The target was a SET domain-containing protein from Candidatus Pelagibacterales.

Target sequence: MYRPLPNQLTIRNSAIEGLGLFSEIKINKDSFIGVTHVKHETFPNSYIRTPLGGFYNHSENPNIIKMGMDIFPGYEFGKTLDLNSLSTISKKNEKNFKYLFLVSLKDIDPGQELVAQYTFYQF

Starting nanobody sequence: EVQLVESGGGLVQAGGSLGLSCSASGLTFPPSFMGWYRQAPGKQREFVARIFLKGRTKYADTVKGRFTISRDNAKNTVYLQMNSLKPEDTAVYYCSSDEDLIFSYWGQGTLVTVSS

In silico complex, binder last:
Amino acid sequence: MYRPLPNQLTIRNSAIEGLGLFSEIKINKDSFIGVTHVKHETFPNSYIRTPLGGFYNHSENPNIIKMGMDIFPGYEFGKTLDLNSLSTISKKNEKNFKYLFLVSLKDIDPGQELVAQYTFYQF
Amino acid sequence: EVQLVESGGGLVQAGGSLGLSCSASGLTFPPSFMGWYRQAPGKQREFVARIFLKGRTKYADTVKGRFTISRDNAKNTVYLQMNSLKPEDTAVYYCSSDEDLIFSYWGQGTLVTVSS
């Protein structure tokens, strides 16, 4: 069954901004959460954003991080990953990964909002 | 191909108001951030205002209370209403579109001149 969000996540009112992405369960540190962007087949350097990619808010105290890879092995929600073997999104995404996905940076308790680090271009 | 086109620049007297807009074409979804930067002659480009996908805003201290950023996600357009303009607001204003460093696009800039 395809779902726009993993079953373990939900949308609720956010203290940060509008609606936000929340966990229904405990998420252990370094866990795969879901794919947020897939490189657009027709337009170079462009992406298709998944529903997951559009729901999370940003915070100065993040608990999720975006990572990338060119070949996606089909991780399931909650799979523990070795973050040292993976690549974070660099300034301007210079490696131009085909798949971008979220991973937890710390334990996330049930009812907590999933929030990402601010990532914007700086001079 | 993604293009950002600014409009609304011009000459205005100090204390006056001016509205800028920036239309993005070629984007397949509304980006996480849209914003405005400016560059005065001989100076580095500086942040002016940023608006998040859901409407949260951030402003440079020098423009807080005078400038208002807004966006129309259906049109991929960002606006900057500039009130109580000062000569030091004179600059080329650049629109930006950003998706968490996955991509960044810039407009060509529009000149705003504030005369005393």

All structures and binding outcomes described here were computed, and none was measured.

## Trial 1: F29W and S32P

Predicted binding for the F29W, S32P variant was weaker than for the starting nanobody, which remained the working design. In CDR1, binder F29 had packed against target R49, which binder S32 only grazed. The variant could not be placed confidently, and neither mutation could be blamed alone.

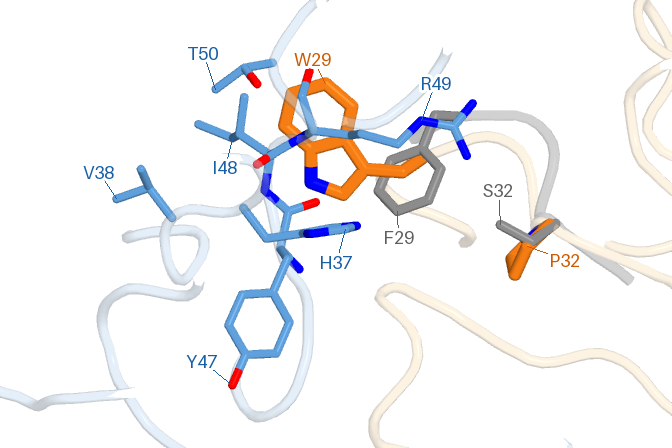
F29W and S32P overlaid on the earlier pose near target H37, Y47 and R49, with old side chains gray, new ones orange and target residues blue. Here and below, any dashes link polar atoms that lie close in one sampled model; only those that persist from model to model count as bonds in the text.

## Trial 2: D98I

D98I loosened the binder's modelled hold and was discarded. D98, in CDR3, had hydrogen-bonded to the backbone of target Y121. No reliable pose emerged, but an isoleucine side chain cannot form that bond, which may explain the loss.

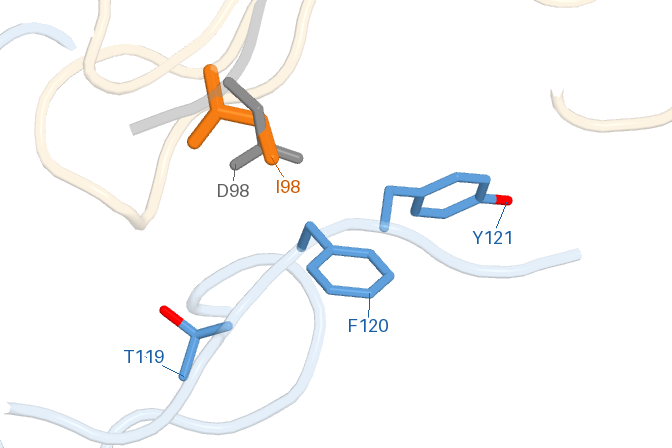
D98I overlaid on the earlier pose beside target T119, F120 and Y121.

## Trial 3: S32R

S32R was predicted to hurt binding and was dropped. The small CDR1 serine had lain at the edge of target R49. Although its placement was uncertain, arginine probably brought unwelcome bulk and positive charge beside that residue.

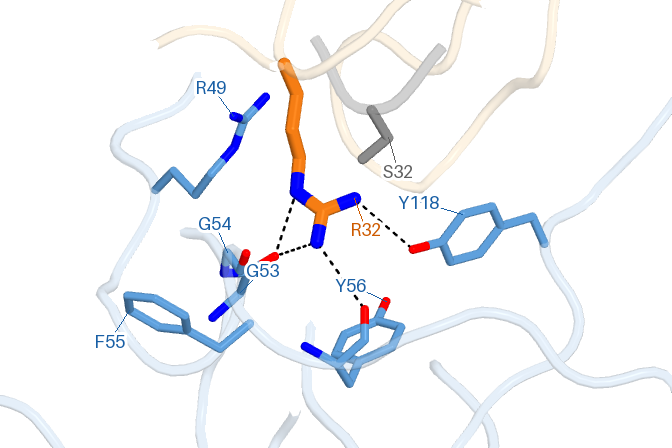
S32R with target R49, G53 to Y56, and Y118.

## Trial 4: L53E

Computed binding strength fell with L53E, and the working design kept leucine. This CDR2 residue had only brushed target R49 and G54, and the variant had no dependable pose, so the contacts did not explain the loss.

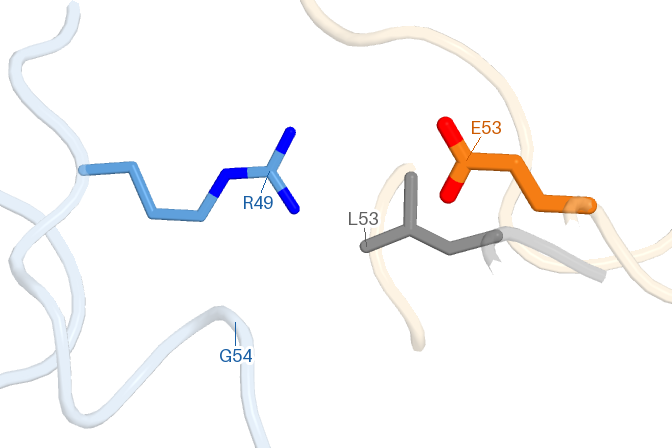
L53E beside target R49 and G54.

## Trial 5: R50H and L101F

Together, R50H and L101F gave a looser predicted hold and were discarded. R50 in CDR2 had rested on target F120, while L101 in CDR3 had packed against target T119, F120 and Y121 and shared a backbone hydrogen bond with target N93. Either replacement could have disturbed packing around F120, but the new geometry was unresolved.

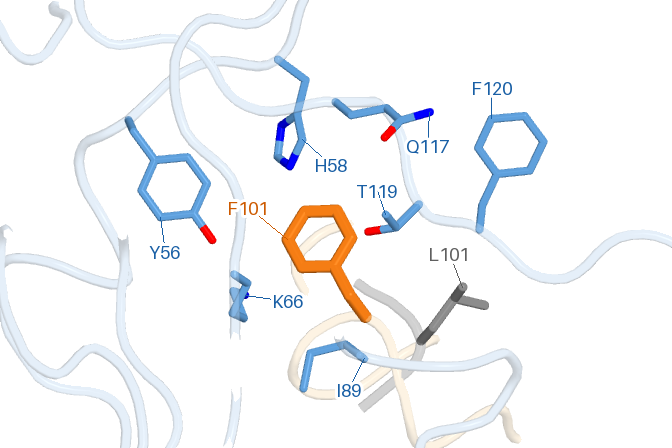
L101F overlaid on the earlier pose near target Q117, T119 and F120.

## Trial 6: F52Q

F52Q appeared to hurt modelled binding and was not retained. The CDR2 phenylalanine had packed against target H58 and Y118. No trustworthy pose was obtained, but flexible, polar glutamine was probably a poorer partner for those two rings.

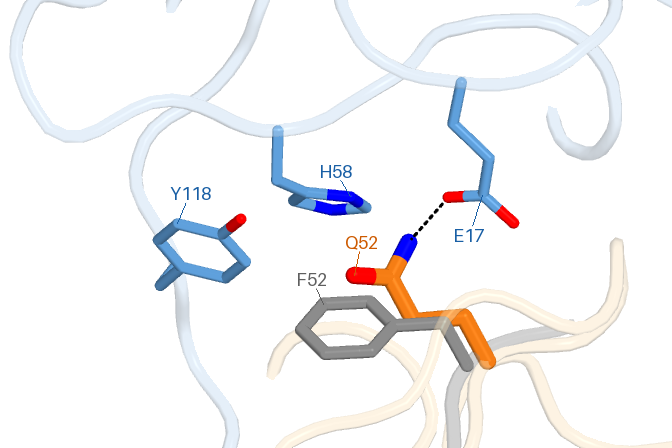
F52Q with target E17, H58 and Y118.

## Trial 7: K58V and E99N

The K58V, E99N variant had lower predicted affinity than the working design and was dropped. K58 in CDR2 had scarcely reached target Y118, whereas E99 in CDR3 had packed against and hydrogen-bonded to target H37 and formed a salt bridge with target R49. Neutral asparagine would forfeit that bridge, a plausible cause, although the pose was uncertain and neither mutation was tested alone.

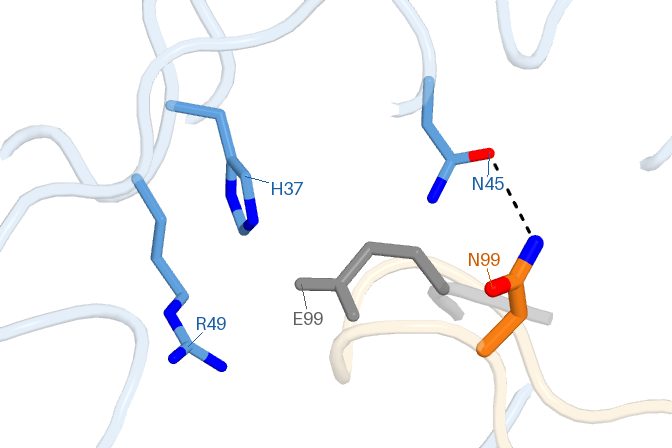
E99N with target H37, N45 and R49.

## Trial 8: I102W and F103L

With I102W and F103L, the predicted hold tightened, and both CDR3 mutations entered the working design. Binder I102 had contacted target H37, Y47, K66 and L100, while the larger tryptophan lay against K66, M67, K95, F97 and L100. Binder F103 had only skimmed target N45, whereas leucine packed against Y47. The pair seemed to cover more surface, but their contributions could not be separated. Elsewhere, binder F33 and R50 gained packing on target Y118, and some contacts with target F120, Y121 and F123 were lost.

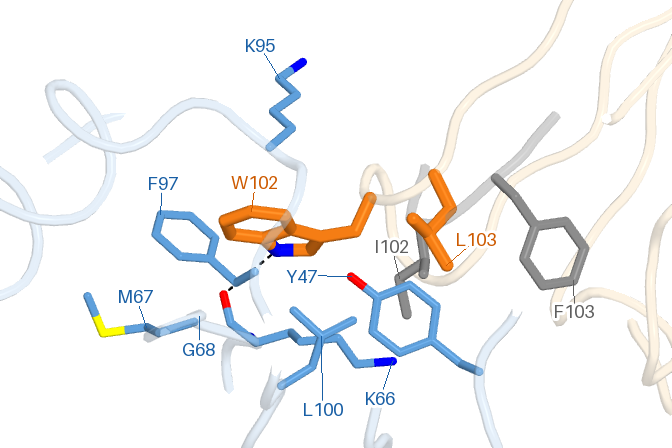
I102W and F103L with target Y47, K66, M67, K95, F97 and L100.

## Trial 9: R56V

R56V was predicted to hurt binding severely and was rejected. The CDR2 arginine had lain along target I16 and E17, hydrogen-bonding to E17 through its own backbone and reaching the backbone of target H58. The variant could not be positioned reliably, but valine was presumably too short to span these contacts.

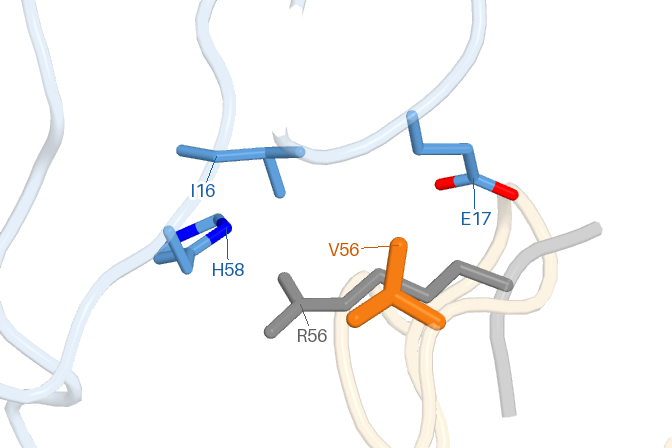
R56V with target I16, E17 and H58.

## Trial 10: W102Y

Predicted binding for W102Y was about level with the working design, which kept tryptophan. Tyrosine preserved this CDR3 position's packing against target K66, M67, F97 and L100, though not K95. Either large aromatic side chain therefore seemed adequate for this patch.

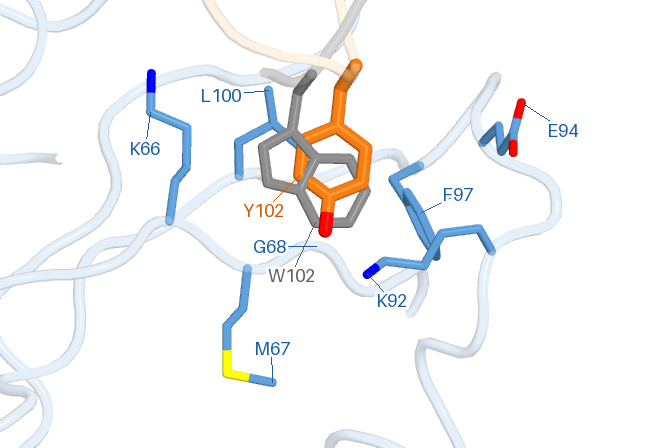
W102Y with target K66, M67, F97 and L100.

## Trial 11: L53N

L53N made the modelled hold far looser and was discarded. The CDR2 leucine had made only glancing contact with target R49 and G54, and no convincing pose emerged, leaving the size of the loss unexplained. Taken with L53E, the result suggested a preference for a nonpolar residue here.

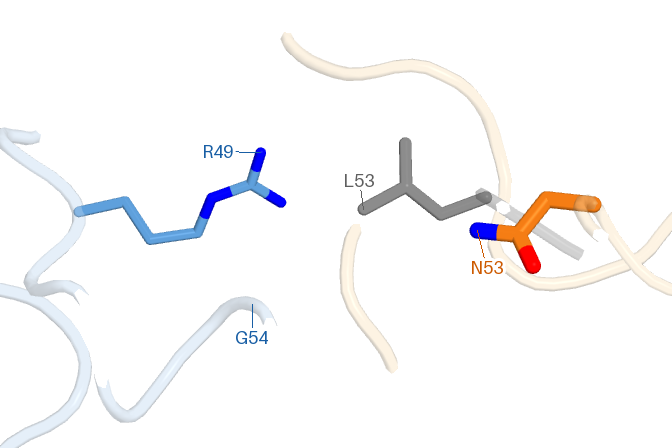
L53N beside target R49 and G54.

## Trial 12: G55A and D100E

Combining G55A and D100E greatly harmed predicted binding, and neither was kept. The backbone of G55 in CDR2 had hydrogen-bonded to target E17. D100 in CDR3 had hydrogen-bonded to target Y56 and H58 and formed a salt bridge with K66. Alanine might have strained the loop, or the longer glutamate overshot its partners, but the paired mutations and uncertain pose left the cause open.

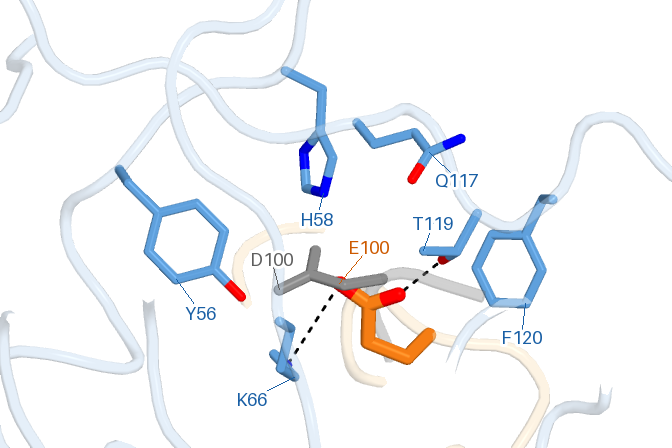
D100E with target Y56, H58 and K66.

## Trial 13: F29Y

Computed binding strength rose with F29Y, which was carried forward. Like phenylalanine, the CDR1 tyrosine packed against target H37, Y47 and R49, so its own contacts did not explain the gain. Binder W102 acquired packing against target K91, K92 and N93, possibly reflecting a shift in the overall fit.

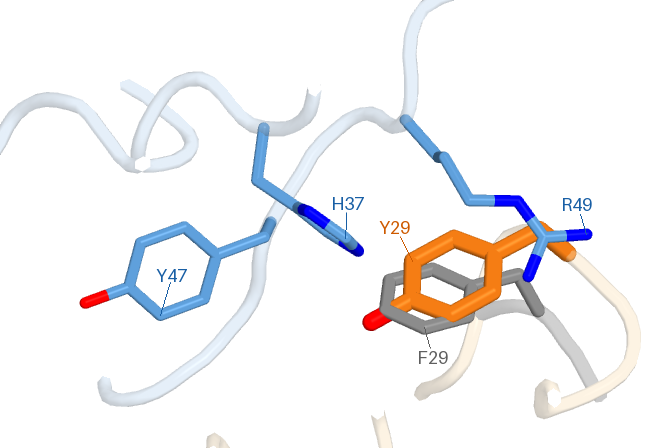
F29Y with target H37, Y47 and R49.

## Trial 14: F33I

F33I made the predicted hold far tighter and joined the working design. Both side chains at this CDR1 position packed against target H58 and Y118, but neighbouring binder S32 now hydrogen-bonded to target R49. The smaller isoleucine may have let the loop settle more favorably while preserving nonpolar contact.

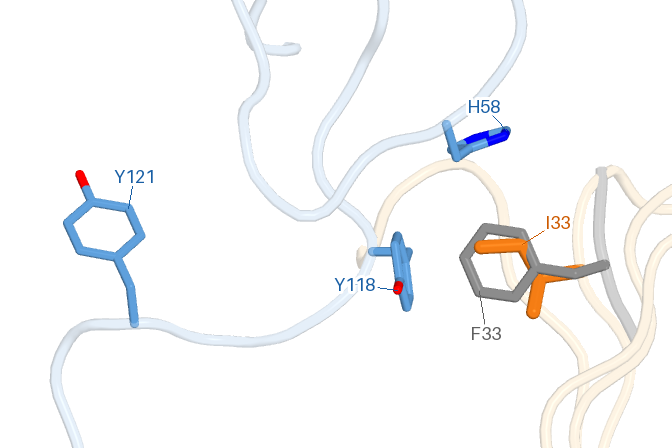
F33I with target H58, Y118 and Y121.

## Trial 15: F52Y

F52Y seemed to hurt computed binding, so phenylalanine stayed. The CDR2 ring still met target H58 and Y118, but binder I33 lost its packing on both. The added hydroxyl may have crowded this shared site, a cost apparently not offset by new hydrogen bonds from binder R50 to target Y118 and binder D98 to target Y121.

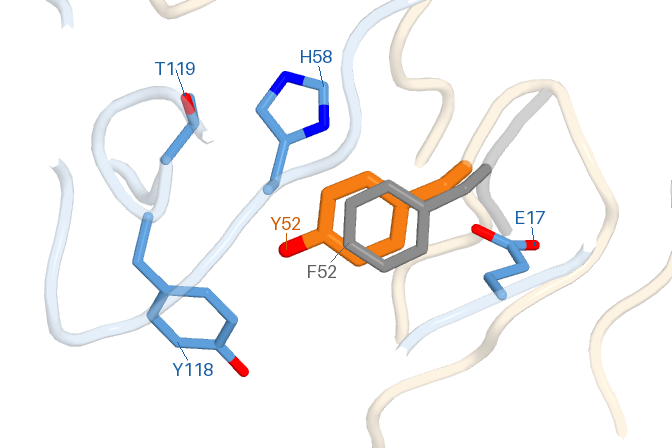
F52Y with target E17, H58, Y118 and T119.

## Trial 16: T28S

The T28S variant roughly matched the working design in predicted affinity and was not adopted. Serine retained the hydrogen bond from this CDR1 position to the backbone of target Y47, suggesting that threonine's methyl group contributed little.

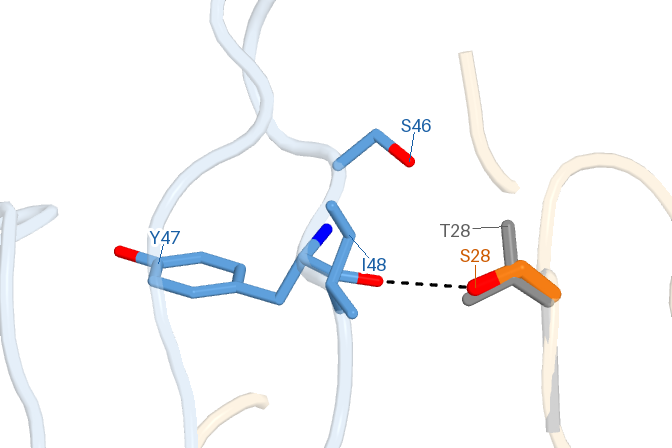
T28S with target S46, Y47 and I48.

## Trial 17: F52I

F52I left the modelled hold much looser and was dropped. No credible pose showed whether the CDR2 packing against target H58 and Y118 survived. Alongside the glutamine and tyrosine results, this suggested that the site favored a flat, unsubstituted ring over hydrophobicity alone.

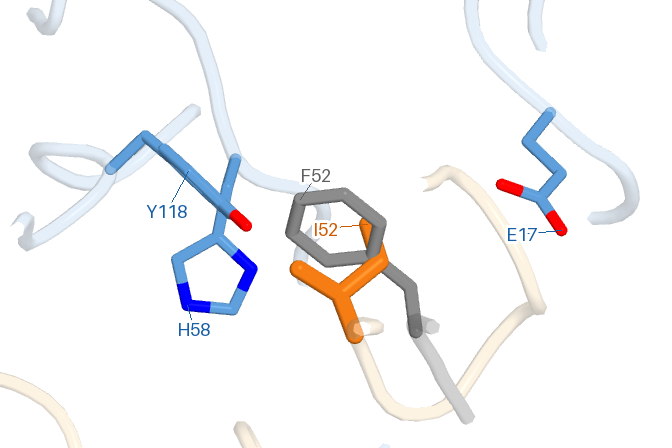
F52I with target E17, H58 and Y118.

## Trial 18: L103Y

L103Y was predicted to impair binding sharply, and leucine was retained. The CDR3 leucine had packed against target H37, Y47 and L100. Tyrosine kept the latter two, reached target K95 and hydrogen-bonded to H37, while binder D100 lost contact with target A116. The larger ring may have displaced the loop, but the contacts did not clearly account for so large a loss.

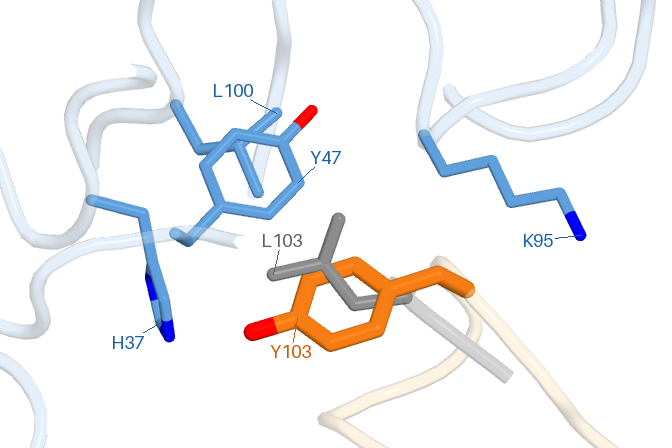
L103Y with target H37, Y47, K95 and L100.

## Final design and target preferences

The best design carried F29Y, F33I, I102W and F103L. It had a confidently modelled interface and was predicted to bind far better than the starting nanobody.

Final sequence: EVQLVESGGGLVQAGGSLGLSCSASGLTYPPSIMGWYRQAPGKQREFVARIFLKGRTKYADTVKGRFTISRDNAKNTVYLQMNSLKPEDTAVYYCSSDEDLWLSYWGQGTLVTVSS

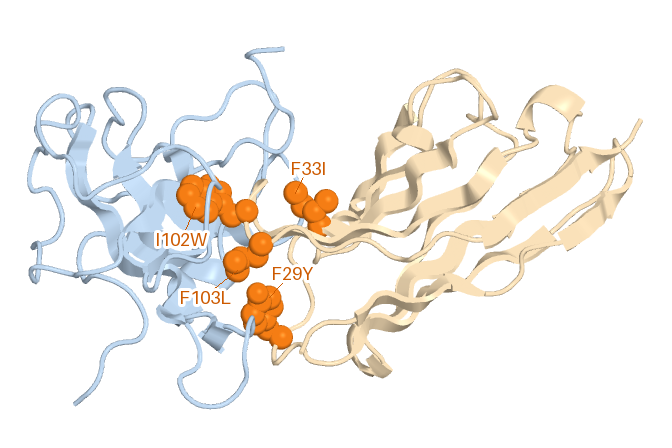
The final complex, with the target pale blue, the binder pale orange and side chains that differ from the start as orange spheres.

In CDR1, the predictions favored a small hydroxyl residue at binder position 28, tyrosine at 29 against target H37, Y47 and R49, and serine at 32 beside R49. Target H58 and Y118 were best served by isoleucine at binder position 33 with phenylalanine at 52. In CDR3, they favored tryptophan or tyrosine at 102 against target K66, M67, F97 and L100, paired with leucine at 103.

Polar contacts completed the modelled interface. Binder K54, G55 and R56 engaged target E17, binder E99 paired with target R49, and binder D100 with target K66. Beside them, binder L101 lay along target Q117 to F120. Of these binder residues, only R56 was tested alone.

The predictions disfavored polar replacements for binder L53, arginine at 32, valine at 56, isoleucine at 98, tyrosine at 103 and every substitute tried for F52. Overall, they favored preserving the polar contacts while adjusting the size and shape of the packing residues around them.